# Designing a minibinder against a Parcubacteria receiver domain

A tryptophan in a loop, offering a broad aromatic ring, is the most distinctive residue of this site. The target is a cyclic-phosphate processing Receiver domain-containing protein from the Parcubacteria group, and the binder is a 93-residue helical minibinder. All structures and outcomes here are computed, not measured.

Target: MKIWLDDQIDDQDAPERHAPEGWTGVRNFAEFKALIERAQQTGEPIETIDFDNDLGTDPEGALELDGHYILNWLKDTYPEYIVGEGISLRVHSRNIIENEAMRKDIELWRRHPQEVLEAKNRPNPWGEKEERK

Starting binder: MSRAARIVIEDIRSSSPDQAFLDARNFVYFAVRLKSRGREELITIDDVVAVFAAAAERDPEFKEFLRRRYGFEDNLREAAEAILKEFEEYLAQ

Folding the sequences together gives this model.
Amino acid sequence: MKIWLDDQIDDQDAPERHAPEGWTGVRNFAEFKALIERAQQTGEPIETIDFDNDLGTDPEGALELDGHYILNWLKDTYPEYIVGEGISLRVHSRNIIENEAMRKDIELWRRHPQEVLEAKNRPNPWGEKEERK
Amino acid sequence: MSRAARIVIEDIRSSSPDQAFLDARNFVYFAVRLKSRGREELITIDDVVAVFAAAAERDPEFKEFLRRRYGFEDNLREAAEAILKEFEEYLAQ
Repeated sequence: MKIWLDDQIDDQDAPERHAPEGWTGVRNFAEFKALIERAQQTGEPIETIDFDNDLGTDPEGALELDGHYILNWLKDTYPEYIVGEGISLRVHSRNIIENEAMRKDIELWRRHPQEVLEAKNRPNPWGEKEERK
Repeated sequence: MSRAARIVIEDIRSSSPDQAFLDARNFVYFAVRLKSRGREELITIDDVVAVFAAAAERDPEFKEFLRRRYGFEDNLREAAEAILKEFEEYLAQ
């Protein structure tokens, strides 16, 4: 399965924001989480995830959780999808600062895959003071 | 309360107790990233307090962790303020 995270997957004025043919589009954290949990239950492999960061606001103008939050959630909750073999992680955000930050996080985590996988099993993943950044 | 905070609280309440630590940390990091981009008005201290309250309710070890590490027993606002400041300093490095 190839996952496209973008709130504008149906925007007629932004065709470059649409999910590519054969990809599964999700718009927000709730949809992304539901898709990941389904893949966990069915055993369907995930081949690629491509993240946007700015996922917009609800109709009342309230900010959505962004793609960087969702990336961190995935790293903490299902780190096998970050450092697993054969998984491609991409970022298509036009927010240059967040695009670079997300790509650097992914690169760092993939250089230390065992540490990323083992962090899931620590008793207090928040309370540890990390010796390197 | 912001929509982002409500979504995080719902995830805390609907997930296993160990998710509470992760969701609370990720929400603090989200808030700090917004502040570093000049968008601090979108997530308030009350939002962070609400997320911490949900995490403490879901996993009593989270409340004990805040007490042990930050010295706050019954004042989630003081804990939230200290943690936001700590994460801001971490992110600035």

Binder helix 2 runs from target Trp126, past Asp76 and Tyr69, to the acidic pair Asp66 and Glu98. Each trial mutates the parent, the best design so far. Mutated residues belong to the binder, and the partners they touch belong to the target.

## Trial 1: asparagine 26 to isoleucine, phenylalanine 30 to valine

On helix 2, Asn26 hydrogen-bonds to Asp76, and Phe30 covers Leu65, Asp66 and Tyr69. How does the variant compare?

Result: It probably falls far below the parent. No reliable binding arrangement emerges, leaving no contacts to interpret.

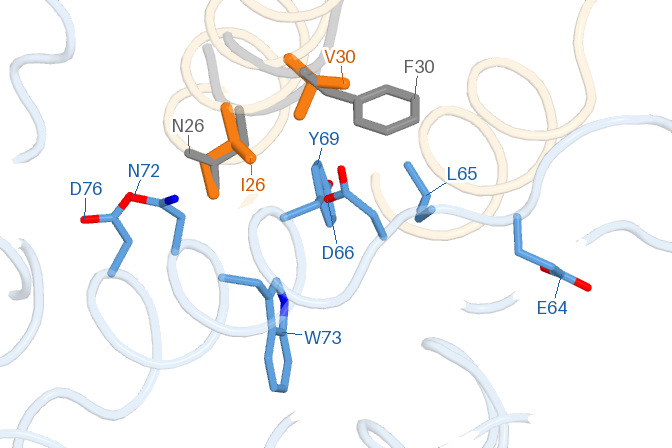
The Ile26 and Val30 mutations near target Tyr69 and Asp76, with old side chains gray, new ones orange and target residues blue. In every panel, a dashed line is a polar contact in that particular model; the text counts only contacts that most of the models share.

## Trial 2: arginine 25 to lysine, phenylalanine 30 to leucine

Arg25, on helix 2, pairs with Asp76 and touches Trp126; Phe30 covers the Leu65 patch. Which way does binding move?

Result: Predicted binding stays about flat. Lys25 keeps both partners and Leu30 only Tyr69, apparently enough.

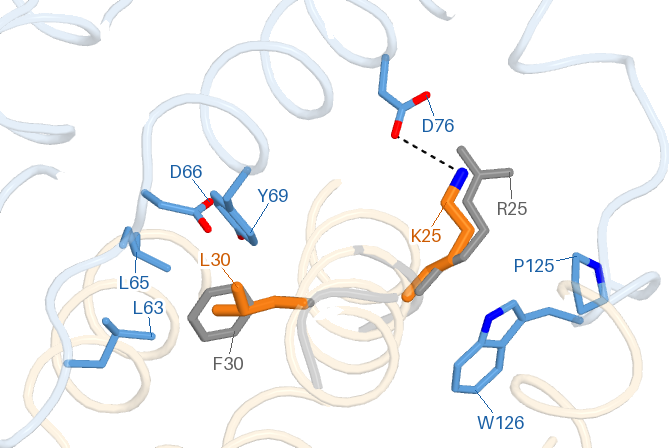
The Lys25 and Leu30 mutations near target Tyr69 and Asp76.

## Trial 3: arginine 25 to lysine, phenylalanine 65 to tyrosine

Arg25 pairs with Asp76; Phe65, on helix 4, meets Asn124 and Trp126. Stronger or weaker?

Result: Neither, predicted about on par. These contacts survive, probably because charge and ring are preserved.

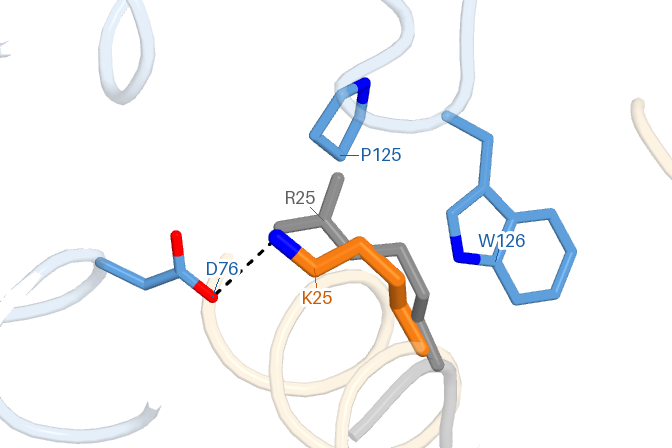
The Lys25 mutation near target Asp76 and Trp126.

## Trial 4: aspartate 18 to phenylalanine, leucine 22 to tryptophan, glutamate 73 to threonine

On helix 2, Leu22 touches Asp76 and Pro125. Nearby Asp18 and loop residue Glu73 lack steady partners. Is this an upgrade?

Result: No, a predicted sidegrade. Both new rings reach Pro125, but binder Arg25 loses its salt bridge, perhaps offsetting that.

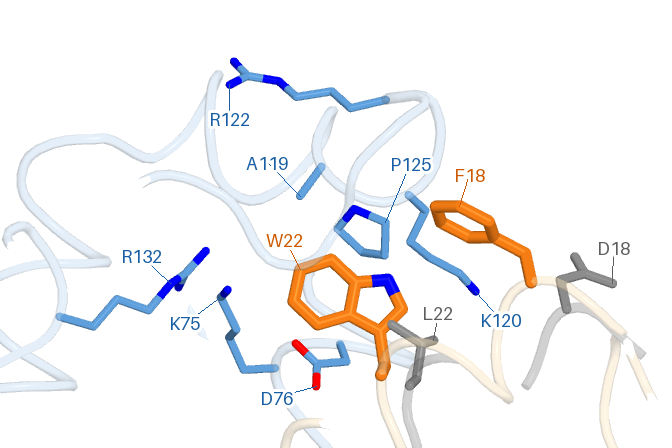
The Phe18 and Trp22 mutations near target Pro125.

## Trial 5: arginine 6 to phenylalanine, arginine 33 to lysine

Arg6, on helix 1, has no steady partner. Arg33, on helix 2, bridges Asp66 and Glu98 and leans on His68. How does this fare?

Result: It probably underperforms by a wide margin. Lys33 keeps both salt bridges but loses His68, so charge alone may not suffice, though Phe6 could also hurt.

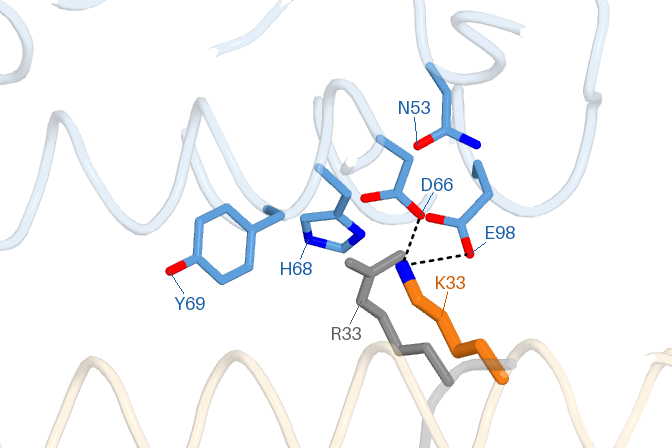
The Lys33 mutation near target Asp66, His68 and Glu98.

## Trial 6: arginine 25 to histidine, phenylalanine 30 to lysine

Arg25 pairs with Asp76, while Phe30 rests against Leu65 and Tyr69. Where does binding go?

Result: Sharply downward in the prediction, with no dependable bound structure. A charge plausibly suits that greasy patch poorly.

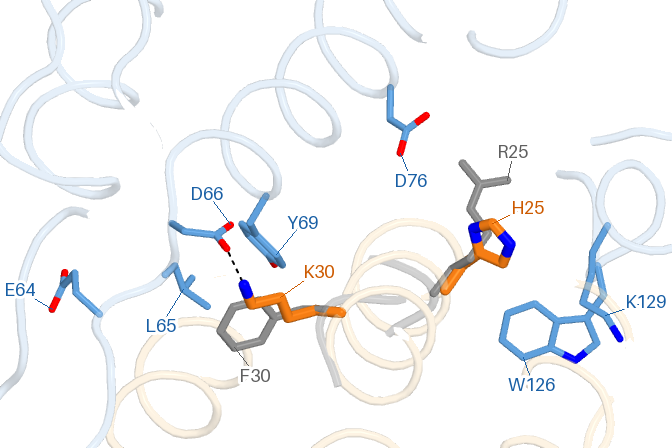
The His25 and Lys30 mutations near target Leu65 and Asp76.

## Trial 7: glutamine 19 to threonine, tyrosine 90 to glutamine

Gln19, on helix 2, hydrogen-bonds to Thr77; Tyr90, on helix 5, touches Lys133. Stronger or weaker?

Result: Predicted weaker. Both contacts disappear, perhaps because the replacements lack the reach.

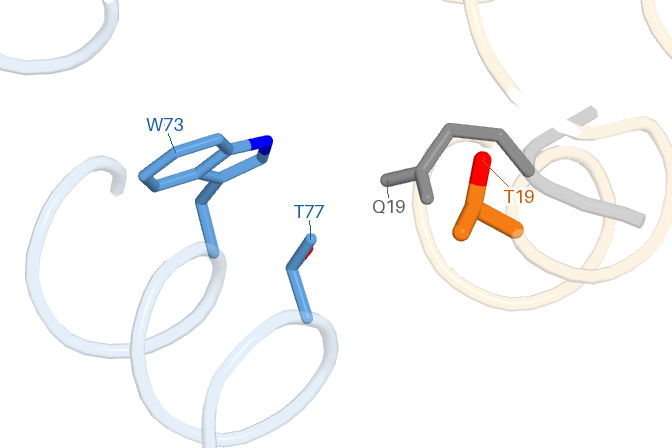
The Thr19 mutation near target Thr77.

## Trial 8: alanine 24 to isoleucine, phenylalanine 30 to asparagine, arginine 37 to valine

Along helix 2, Ala24 touches Trp126, Phe30 covers Leu65, and Arg37 pairs with Glu98. An upgrade?

Result: No, a large predicted downgrade. Asn30 hydrogen-bonds to Asn72, but the salt bridge goes and the binder shifts. Lost packing around target Leu65 may contribute.

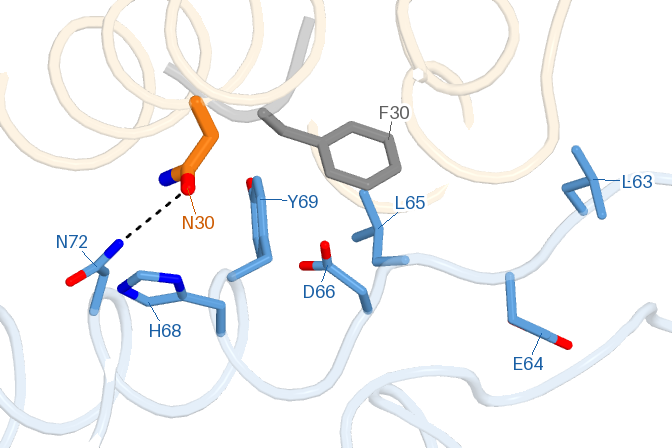
The Asn30 mutation near target Tyr69 and Asn72.

## Trial 9: phenylalanine 21 to isoleucine, arginine 69 to lysine

Phe21, on helix 2, touches Asn124 and Trp126. Arg69, on helix 4, sits near the likewise positive Lys129. How does this compare?

Result: It probably outperforms the parent, and both mutations carry forward. Ile21 fits against Pro125 and Trp126, with a backbone hydrogen bond to the latter, while Lys69 avoids Lys129. Better fit or less repulsion could be responsible.

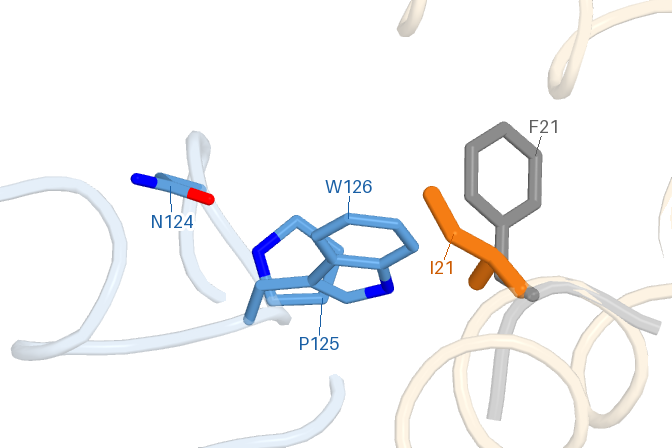
The Ile21 mutation near target Pro125 and Trp126.

## Trial 10: aspartate 18 to phenylalanine, isoleucine 21 to glutamine, phenylalanine 65 to histidine

Asp18 now pairs with Lys120; Ile21 and Phe65 flank the Trp126 loop. Which way does binding move?

Result: Steeply downward, as modelled. Phe18 and Gln21 touch Pro125, but the salt bridge goes and His65 disengages. Either loss could matter.

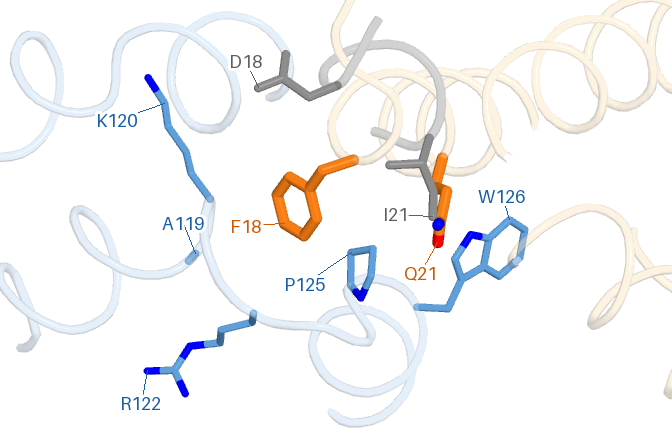
The Phe18 and Gln21 mutations near target Lys120 and Pro125.

## Trial 11: glutamine 19 to aspartate, phenylalanine 30 to isoleucine

Gln19 bonds to Thr77; Phe30 covers Leu65 and Asp66. Stronger or weaker?

Result: Predicted much weaker. Asp19 takes Lys120 from binder Asp18, and Ile30 touches only Tyr69, apparently a poor exchange overall.

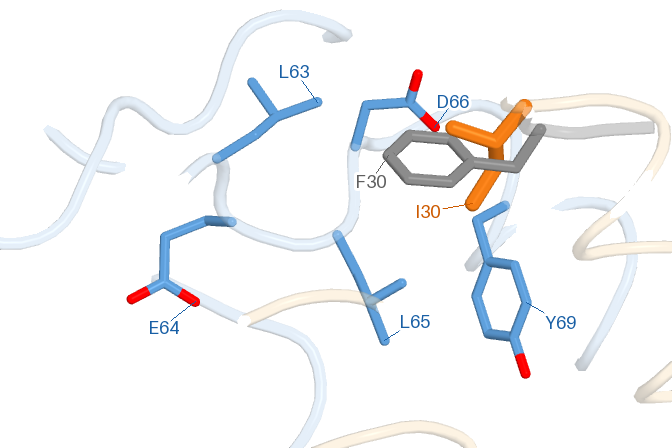
The Ile30 mutation near target Leu65 and Tyr69.

## Trial 12: glutamine 19 to leucine, arginine 33 to serine

Gln19 bonds to Thr77; Arg33 bridges the acidic pair. Is this an upgrade?

Result: No, a predicted downgrade. Leu19 touches Thr77 without bonding and Ser33 only grazes Asp66, suggesting the polar links matter.

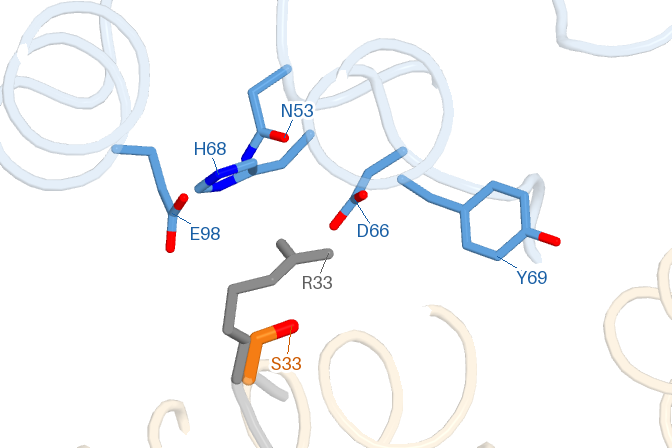
The Ser33 mutation near target Asp66 and Glu98.

## Trial 13: glutamate 86 to tyrosine, glutamate 89 to aspartate

Neither of these helix 5 glutamates has a steady partner. How does the variant fare?

Result: It probably matches the parent. Tyr86 reaches Trp126 as binder Ile21 releases it, possibly an even trade.

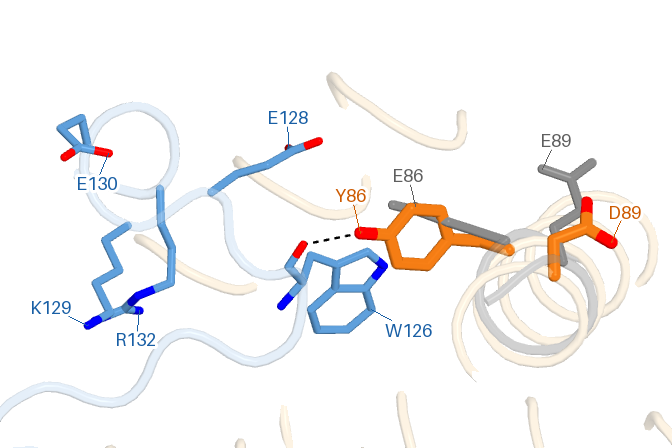
The Tyr86 and Asp89 mutations near target Trp126.

## Trial 14: aspartate 18 to phenylalanine, leucine 22 to tryptophan, phenylalanine 65 to histidine

Asp18 pairs with Lys120, Leu22 touches Pro125, and Phe65 meets Trp126. Where does binding go?

Result: Far downward, in the prediction. Phe18 and Trp22 meet Pro125, while His65 only brushes Trp126. The first two were tolerated in trial 4, casting suspicion on histidine, although the parent differs.

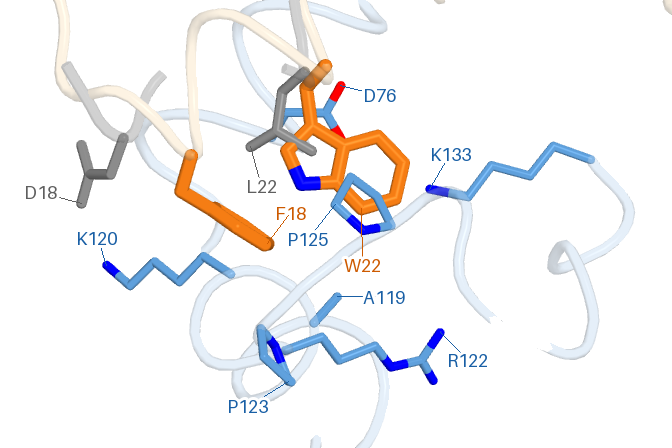
The Phe18 and Trp22 mutations near target Lys120 and Pro125.

## Trial 15: isoleucine 7 to leucine, arginine 33 to histidine, arginine 37 to alanine

Ile7, on helix 1, touches Phe29 and Leu65. Arg33 bridges the acidic pair, and Arg37 now pairs with Asp54. Stronger or weaker?

Result: Predicted far weaker, with no trustworthy placement. Removing two positive charges facing acids is a plausible cause.

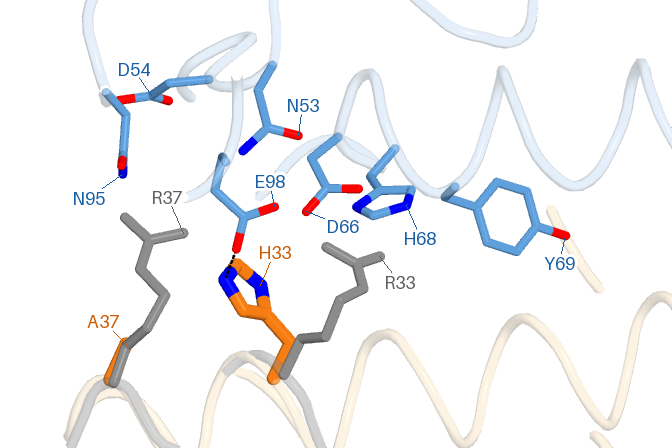
The His33 and Ala37 mutations near target Asp54, Asp66 and Glu98.

## Trial 16: asparagine 26 to aspartate, glutamate 86 to tryptophan, tyrosine 90 to alanine

Asn26 bonds to Asp76 and Tyr90 to the Lys129 backbone; Glu86 lacks a partner. An upgrade?

Result: No, a large predicted downgrade. Asp26 likely repels Asp76, but Ala90 also loses contact, and Trp86 merely skims Gly127.

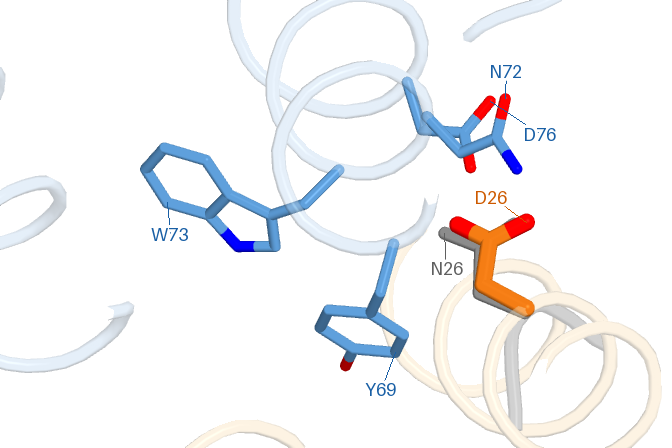
The Asp26 mutation near target Asp76.

## Trial 17: aspartate 11 to asparagine, leucine 22 to valine

Asp11, on helix 1, pairs with Lys33; Leu22 spans Asp76 and Pro125. How does this compare?

Result: It probably underperforms badly. Asn11 trades the salt bridge for a hydrogen bond, and the shorter Val22 misses Pro125. Both may contribute.

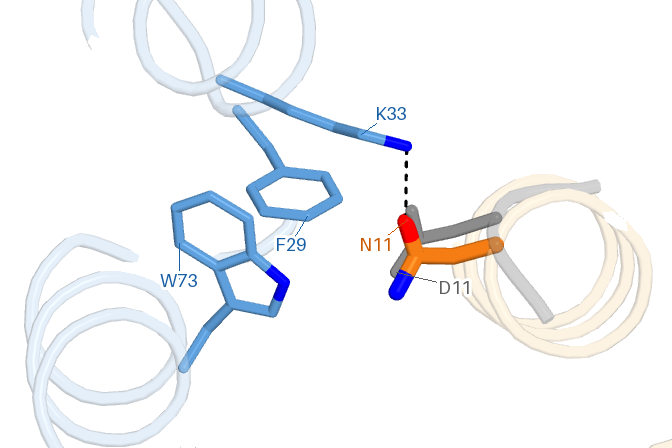
The Asn11 mutation near target Phe29 and Lys33.

## Trial 18: isoleucine 21 to glutamine, aspartate 23 to alanine, leucine 42 to glutamate

Ile21 meets Pro125 and Trp126, Asp23 on the same helix grazes Tyr69 and Trp73, and loop residue Leu42 touches Leu63. Which way does binding move?

Result: Upward in the prediction, and all three mutations stay. Gln21 hydrogen-bonds to Trp126, Ala23 brushes Tyr69, and Glu42 keeps Leu63. Binder Asn26 leaves Asp76 and bonds to the Tyr69 backbone. The rearranged bonds may help, but no mutation's effect is isolated.

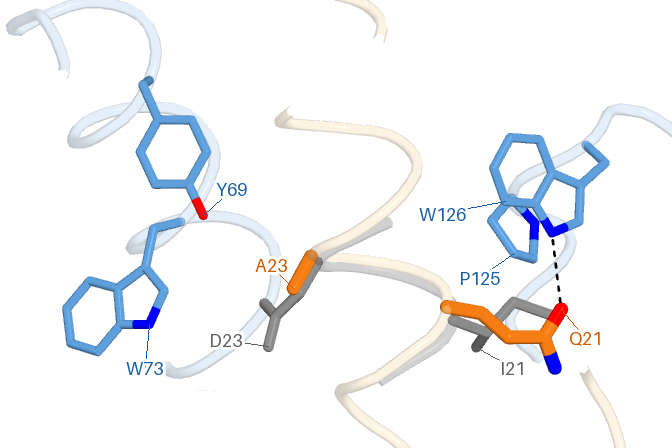
The Gln21 and Ala23 mutations near target Tyr69 and Trp126.

## What this target wants

The best design combines Lys69 from trial 9 with Gln21, Ala23 and Glu42 from trial 18. It is predicted to bind far better than the start, with a confidently modelled interface.

Final binder: MSRAARIVIEDIRSSSPDQAQLAARNFVYFAVRLKSRGREEEITIDDVVAVFAAAAERDPEFKEFLRRKYGFEDNLREAAEAILKEFEEYLAQ

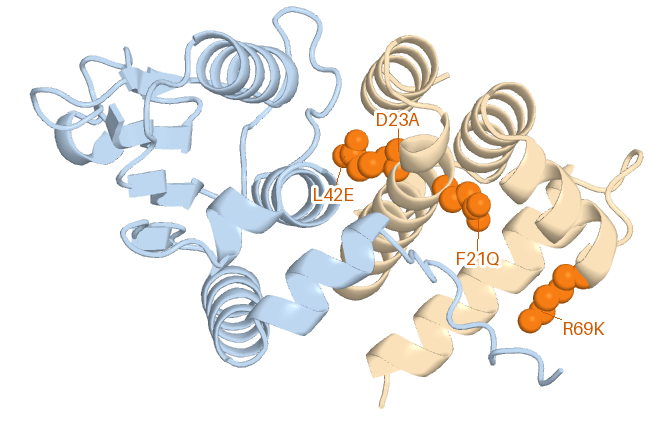
The final complex, with the target pale blue, the binder pale orange and mutated side chains as orange spheres.

The predictions favor a hydrophobic pocket around target Trp126, built from binder Ala24, Phe52, Phe62, Phe65, Ile83 and Phe87, plus a hydrogen bond from position 21. Tyrosine is tolerated at 65.

Along binder helix 2, they favor glutamine at 19, a residue at 22 that reaches target Pro125, a positive charge at 25, asparagine at 26, phenylalanine or leucine at 30, and arginine at 33 for the acidic pair. Helix 1 supplies nonpolar cover for target Leu65 and an acid facing target Lys33.

They disfavor replacing binder Arg33, polar or beta-branched residues at 30, an acid at 26, and histidine at 65. Because every trial combines mutations, each preference remains an inference.